# Shaping a minibinder against HPr

The binder covered a mostly helical face of the phosphocarrier protein HPr from Eubacteriales. On this surface, exposed leucine and isoleucine side chains lay beside small polar residues and two positive charges.

Target sequence: MYRYETAVKNPTGLHARPASQMTQLCKKFSDNIALVCGTNRVNPKSIISILSAGIKQGTAVTVEVEGENEEAVCMQIVSLIENLTD

Starting binder, 93 residues: GEELVKRFVAAFREILFENYGPDDNSEVLVEILYMLLEELVEERGDLSEENIEYYLERFIRVLKNIPEFRPKFLSDEERFRRLFLRAYEEARQ

A model of the two together, with the target as the first chain:
Amino acid sequence: MYRYETAVKNPTGLHARPASQMTQLCKKFSDNIALVCGTNRVNPKSIISILSAGIKQGTAVTVEVEGENEEAVCMQIVSLIENLTD
Amino acid sequence: GEELVKRFVAAFREILFENYGPDDNSEVLVEILYMLLEELVEERGDLSEENIEYYLERFIRVLKNIPEFRPKFLSDEERFRRLFLRAYEEARQ
Repeated sequence: MYRYETAVKNPTGLHARPASQMTQLCKKFSDNIALVCGTNRVNPKSIISILSAGIKQGTAVTVEVEGENEEAVCMQIVSLIENLTD
Repeated sequence: GEELVKRFVAAFREILFENYGPDDNSEVLVEILYMLLEELVEERGDLSEENIEYYLERFIRVLKNIPEFRPKFLSDEERFRRLFLRAYEEARQ
């Protein structure tokens, strides 16, 4: 398992377009992926799960990936989060 | 199956753009609908008349969690529901 802690800095958080982008990215990978926000464990391969979580600006997010390419996959997800602008 | 989902999403896109305008929020809403339907059809098996009301309710619930979508699309929730069901009827024919 590979873990990396980051934060959602964009104004809308993981709502609407960012949520769609995250789900599309995560579905490309066979690895097991979770976004951990406090006590909530969110499956980013599920658009319903992401949007139900209500991840807002300022939320600390730990990206957890387990699989064959877990470090590379994790860092792609982190990069998406850290480069969100809207 | 999958063809009906694609026809429905295409019909919904046209109706959404006609009634709410072609903009980024409408485009993203259509993307969300497609992904949501894929998950729900996998759970329930098809995009049937028996299941469409359930899918609508799940879609509405998700939209209420999106601050920028709620006032645009759900200010007249009854109208939105009618437009959704109209798109479904058009796709079935």

All structures and outcomes here came from computation, and none was measured experimentally.

Binder helix 2 ran across this face from target Arg17 to Lys27 and Ile48, while helix 3 and the following loop covered target Leu51, His15 and Ala16. Each round applied replacements to the reference, the best design so far. Residues belong to the binder unless assigned to the target, HPr.

## Round 1: p.Met35Tyr, p.Ile66Phe

These two aromatic replacements were predicted to weaken binding greatly. In helix 2, Met35 had rested on target Ser20, Thr23 and Ile47; tyrosine exchanged the Ser20 contact for Gln24 and Lys27. In the loop, Phe66 added target His15 to its Leu51 contact. However, Ile32 lost target Ile47 and Leu51, suggesting that the rings held the surfaces apart.

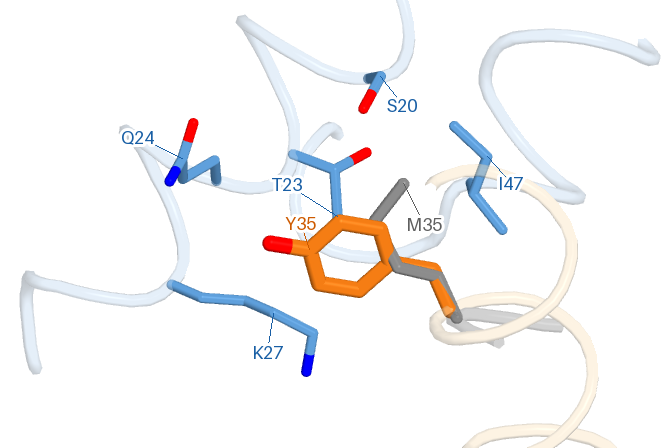
The p.Met35Tyr replacement beside target Ser20, Thr23, Gln24, Lys27 and Ile47, with the old side chain gray, the new one orange and target residues blue. The close-ups each come from a single predicted structure, whose polar contacts are dashed; some don't hold up in repeat predictions, and the text doesn't count them.

## Round 2: p.Ile66Leu, p.Glu68Leu

With two leucines in the loop, the modelled interaction got weaker. Leu66 only grazed target Leu51, which isoleucine had packed against, and Leu68 gave up glutamate's contact with target Ala16. Added hydrophobicity probably offered little without a matching shape.

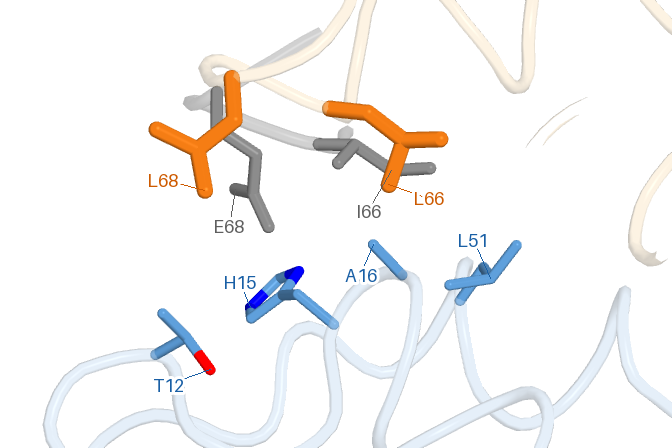
Replacements p.Ile66Leu and p.Glu68Leu near target Thr12, His15, Ala16 and Leu51.

## Round 3: p.Val28Ile, p.Ile32Val, p.Val62Tyr, p.Pro67Lys

This set was predicted to be severely damaging. Ile28 retained target Ala16 and Arg17, and Tyr62 in helix 3 retained target Leu51. Shortening Ile32, however, nearly erased its packing on target Ala16, Ile47 and Leu51, while Lys67 lost target His15. A gap at 32 and crowding at 62 may both have contributed.

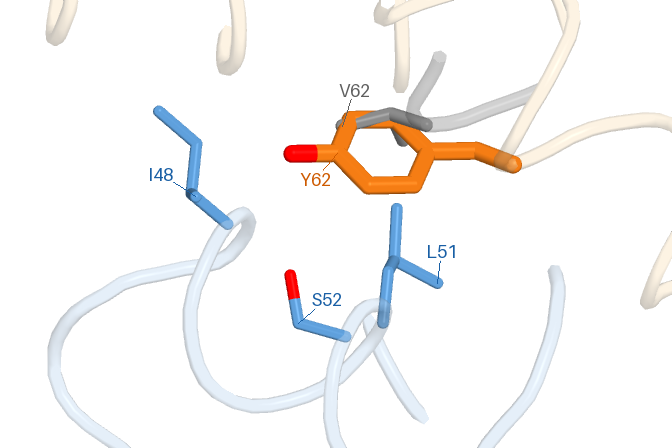
The p.Val62Tyr replacement with target Ile48, Leu51 and Ser52.

## Round 4: p.Ile32Arg, p.Glu38Gln, p.Val62Tyr, p.Asn65Gln

The variant was predicted to bind far worse. No reliable pose emerged, so its contacts were unknown. Arginine plausibly brought charge into a nonpolar site, and Gln38 lacked the charge for glutamate's salt bridge with target Lys27. Neither could be separated from the helix 3 replacements.

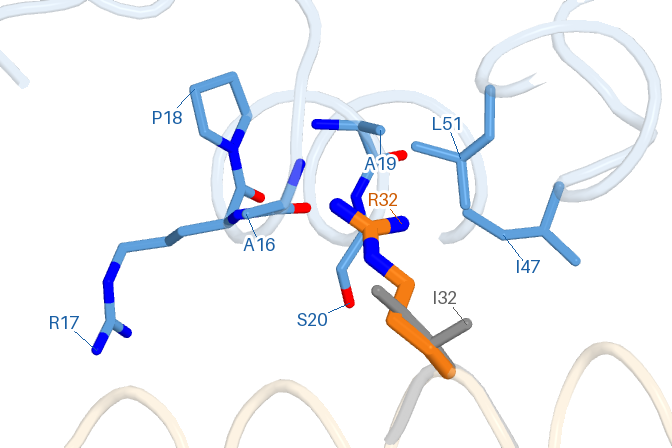
The p.Ile32Arg replacement, laid onto the reference pose, near target Ala16, Ser20, Ile47 and Leu51.

## Round 5: p.Ile32Lys, p.Glu39Asp

Together, these were predicted to destabilize the complex sharply. Again the binder could not be placed with confidence. Besides the likely cost of burying lysine, aspartate may have been too short for Glu39's hydrogen bonds to target Ser46 and the Ile47 backbone.

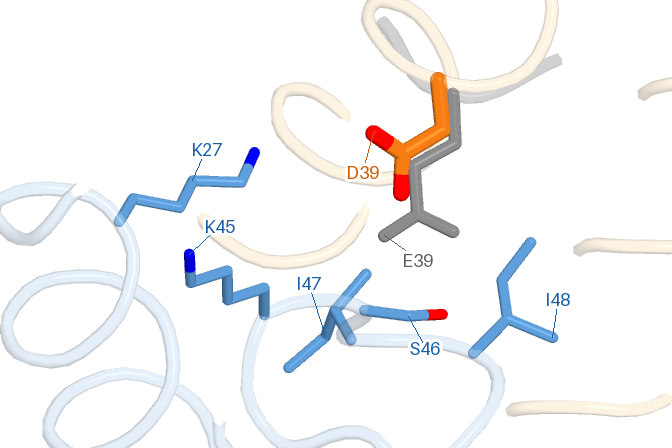
The p.Glu39Asp replacement, overlaid on the reference pose, beside target Ser46, Ile47 and Ile48.

## Round 6: p.Met35Ile, p.Leu36Val, p.Leu40Asn, p.Arg58Tyr

Predicted binding weakened with these four replacements. Ile35 added target Gln24, and Tyr58 in helix 3 settled against target Ile48. But Val36 and Asn40 both left that isoleucine, and Glu38 lost its salt bridge. The new contacts apparently did not compensate for the loosening of helix 2.

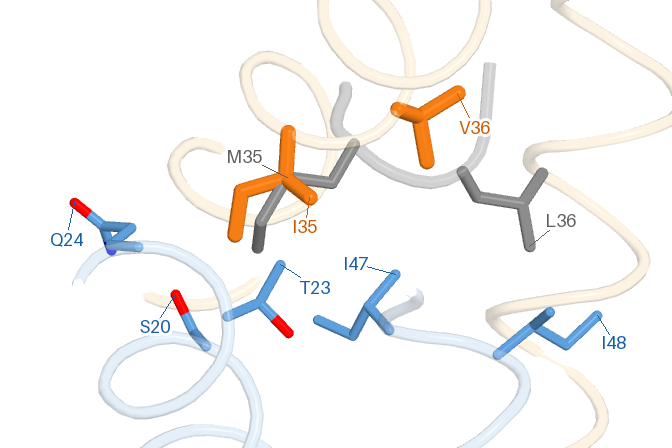
Replacements p.Met35Ile and p.Leu36Val with target Ser20, Thr23, Gln24, Ile47 and Ile48.

## Round 7: p.Met35Leu, p.Val62Ala

This pair was predicted to strengthen binding, and it became the reference. Leu35 kept methionine's partners and added target Gln24 and Lys27. Ala62 merely brushed target Leu51, and Ile32 lost some packing. Leucine may have filled its site better, or alanine may have eased the approach of helix 3; neither was tested alone.

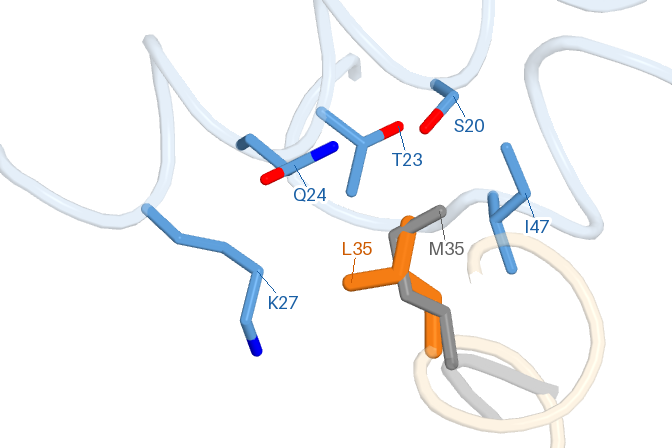
The p.Met35Leu replacement among target Ser20, Thr23, Gln24, Lys27 and Ile47.

## Round 8: p.Glu31Met, p.Pro67Glu

The resulting design was predicted to bind worse. In helix 2, Met31 traded a hydrogen bond to target Ser20 for packing on target Gln24. Glu67 lost proline's faint touch on target His15. The missing bond or a more flexible loop could explain the decline.

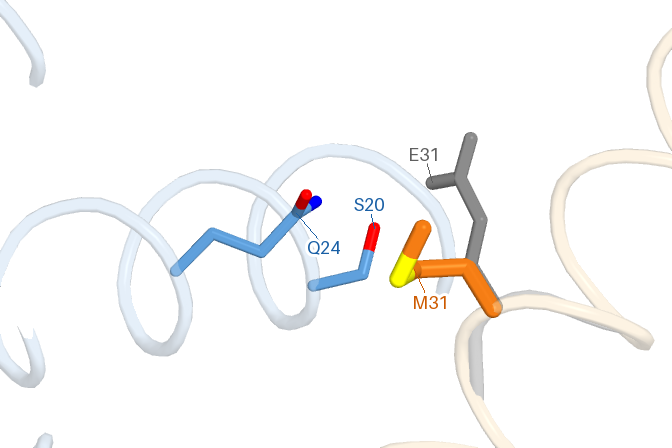
The p.Glu31Met replacement beside target Ser20 and Gln24.

## Round 9: p.Ile32Glu, p.Leu40Ala

Here the modelled interaction got much weaker. No dependable pose was found after changing the residues that had covered target Ala16 and Ile48. Negative charge had now fared as poorly as positive charge at 32, consistent with a nonpolar site, although other replacements always accompanied it.

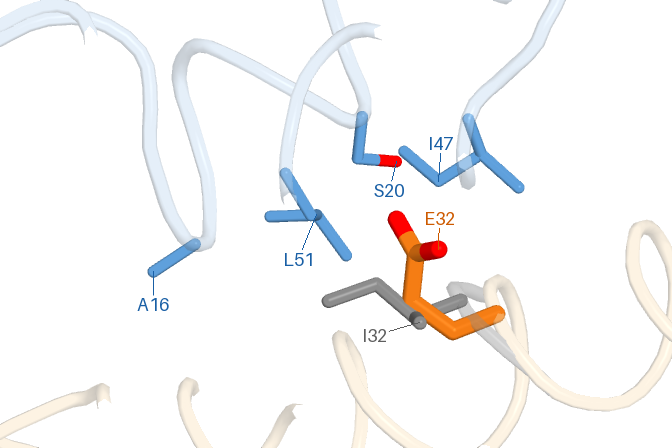
The p.Ile32Glu replacement, superimposed on the reference pose, near target Ala16, Ser20, Ile47 and Leu51.

## Round 10: p.Leu35Met, p.Ala62Trp

Methionine and tryptophan together were predicted to be highly damaging. Met35 relinquished target Gln24 and Lys27, while Trp62 packed against target Leu51 and Ile66 lost it. Like tyrosine earlier, tryptophan may have been too bulky at 62.

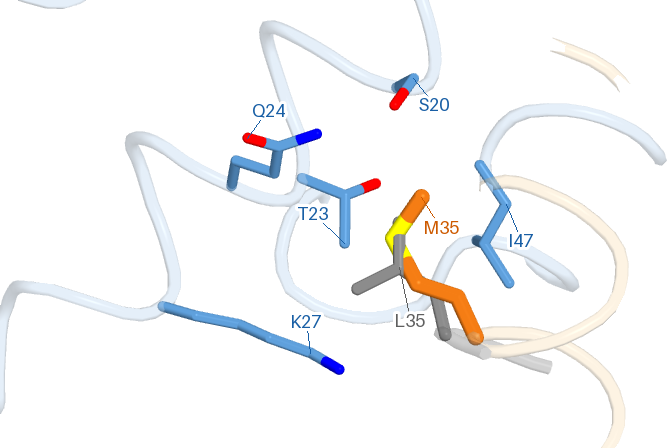
The p.Leu35Met replacement with target Ser20, Thr23, Gln24, Lys27 and Ile47.

## Round 11: p.Glu39Lys, p.Arg58Leu

A large loss of binding strength was predicted. Lys39 lost the hydrogen bonds to target Ser46 and the Ile47 backbone, and only skimmed nearby residues, including target Lys45. Position 58 remained marginal. The likelier cause was therefore lysine, which cannot accept hydrogen bonds as a carboxylate does.

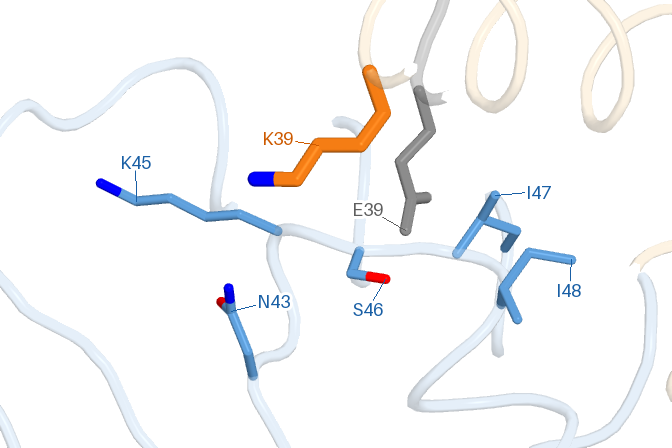
The p.Glu39Lys replacement near target Asn43, Lys45, Ser46, Ile47 and Ile48.

## Round 12: p.Glu31Asp, p.Leu36Ala, p.Arg58Tyr, p.Asn65Gln

These replacements were predicted to destabilize the complex. Asp31 no longer hydrogen-bonded to target Ser20, probably for lack of reach. Ala36 still met target Ile48, now joined by Tyr58, and Gln65 stayed peripheral. As in round 8, the decline accompanied loss of the serine bond.

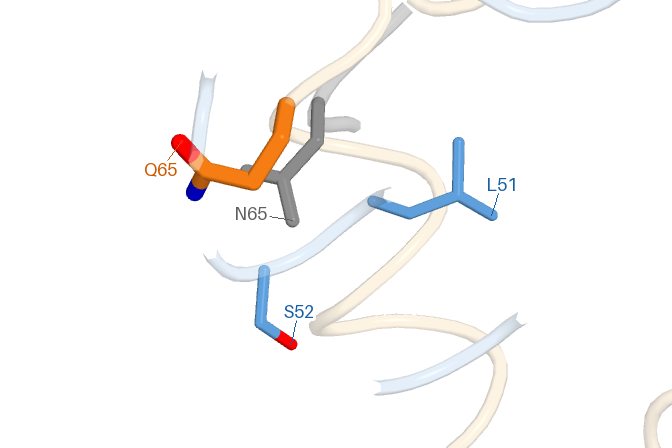
The p.Asn65Gln replacement beside target Leu51 and Ser52.

## Round 13: p.Asp24Glu, p.Ile52Val

Both together were predicted to be tolerated, with no clear change, so the reference stood. Glu24 preserved the salt bridge from helix 2 to target Arg17, though it approached the like-charged target Asp86. Binder position 52, in helix 3, stayed outside the interface.

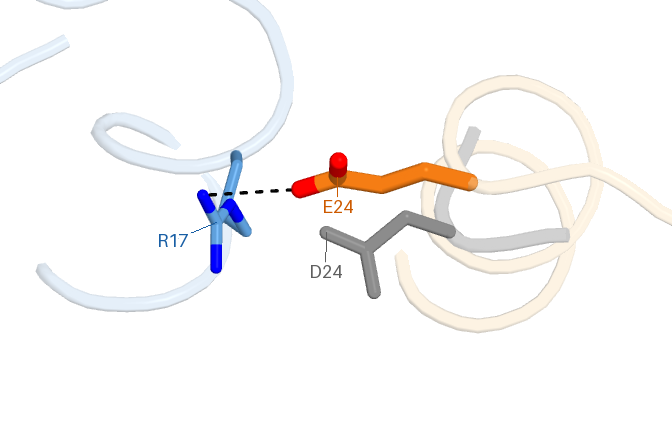
The p.Asp24Glu replacement with target Arg17.

## Round 14: p.Leu40Trp, p.Arg58Leu, p.Ile66Thr, p.Glu68Gln

This combination was predicted to weaken binding. Trp40 scarcely reached target Ile48, and Leu58 drifted off it. The smaller, polar Thr66 lost isoleucine's packing on target Ala16 and Leu51, while Gln68 remained marginal. Thinner nonpolar coverage was a plausible cause.

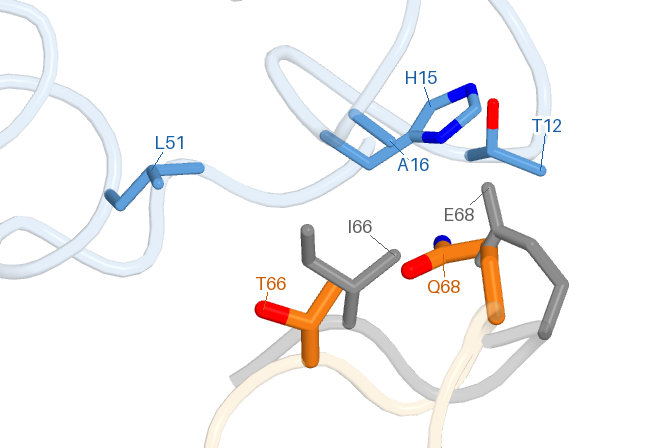
Replacements p.Glu68Gln and p.Ile66Thr near target Thr12, His15, Ala16 and Leu51.

## Round 15: p.Asp24Glu, p.Leu40Phe, p.Ile66Val, p.Pro67Ser

The modelled interaction got weaker with this set. Glu24 again paired with target Arg17, and Val66 kept target Ala16 and Leu51, but Phe40 and Ser67 made no lasting contact. Since Glu24 had been tolerated in round 13, the cost probably arose at 40 or in the loop.

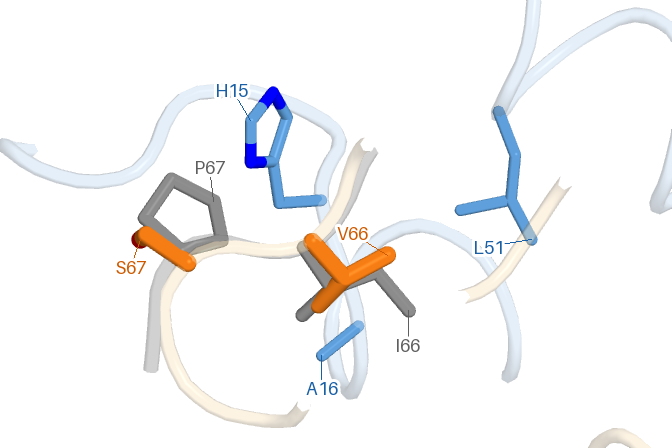
Replacements p.Ile66Val and p.Pro67Ser with target His15, Ala16 and Leu51.

## Round 16: p.Glu27Arg, p.Tyr34Gly, p.Leu40Ile, p.Phe59Leu

These four were predicted to be advantageous, and all were carried forward. Their own contacts did not explain why: Arg27, Gly34 and Ile40 in helix 2 had no stable partner, and Leu59 in helix 3 just grazed target Ile48 and Leu51. Elsewhere, Ile32 regained target Leu51 as Ile66 lost it, Leu36 reached target Ile47, and Glu39 added a hydrogen bond to the target's Ile48 backbone. Helix 2 may have been seated better indirectly.

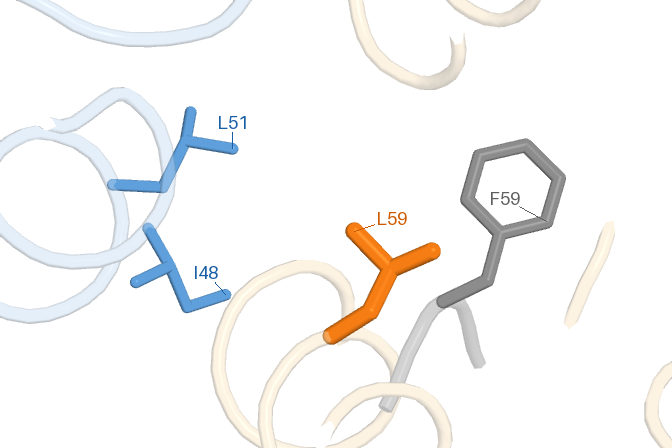
The p.Phe59Leu replacement near target Ile48 and Leu51.

## Round 17: p.Asp24Trp, p.Ile32Val, p.Leu35Tyr, p.Glu42Gln

This variant was predicted to bind much worse. The binder shifted, Tyr35 kept only target Ser20, Val32 lost target Leu51, and Trp24 found no partner. Gln42 and Glu38 both lost salt bridges to target Lys27, and Glu31 lost its hydrogen bond. A smaller residue at 32 and a larger one at 35 plausibly unseated the helix.

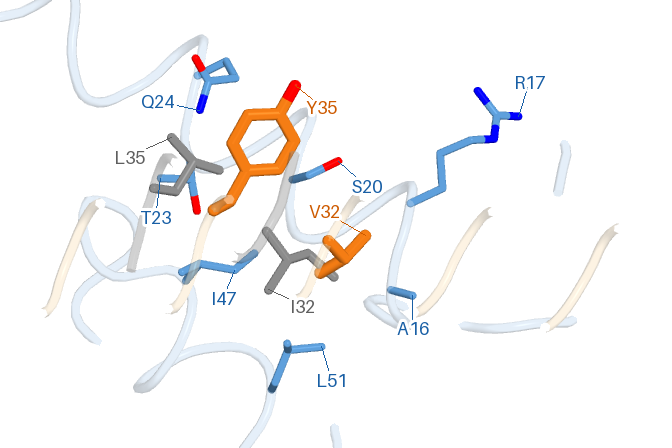
Replacements p.Leu35Tyr and p.Ile32Val with target Ala16, Ser20, Thr23, Ile47 and Leu51.

## The final design

The best design came from round 16 and also carried p.Met35Leu and p.Val62Ala. It had a confidently modelled interface and was predicted to bind far better than the start.

Final sequence: GEELVKRFVAAFREILFENYGPDDNSRVLVEILGLLLEEIVEERGDLSEENIEYYLERLIRALKNIPEFRPKFLSDEERFRRLFLRAYEEARQ

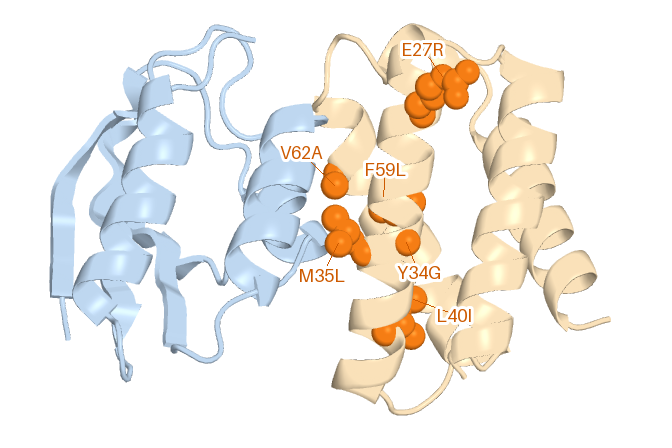
The final complex, with the target pale blue, the binder pale orange and side chains differing from the start as orange spheres.

## What HPr wants from a binder

The predictions favored an aliphatic core along helix 2: Val28 over target Ala16 and Arg17, Ile32 against target Ala16, Ile47 and Leu51, Leu35 between the target's Ser20–Lys27 stretch and Ile47, and Leu36 on target Ile47 and Ile48. A small Ala62 faced target Leu51, while Ile66 and Phe69 covered target His15 and Ala16.

Around this core, they favored glutamates: Glu31 for target Ser20, Glu39 for target Ser46 and the adjoining backbone, and Glu38 and Glu42 for target Lys27.

They disfavored charge or shortening at 32, aromatic bulk at 35 and 62, and replacement of Glu31, Glu39 or Ile66. Because every round combined replacements, each of these preferences remained an inference.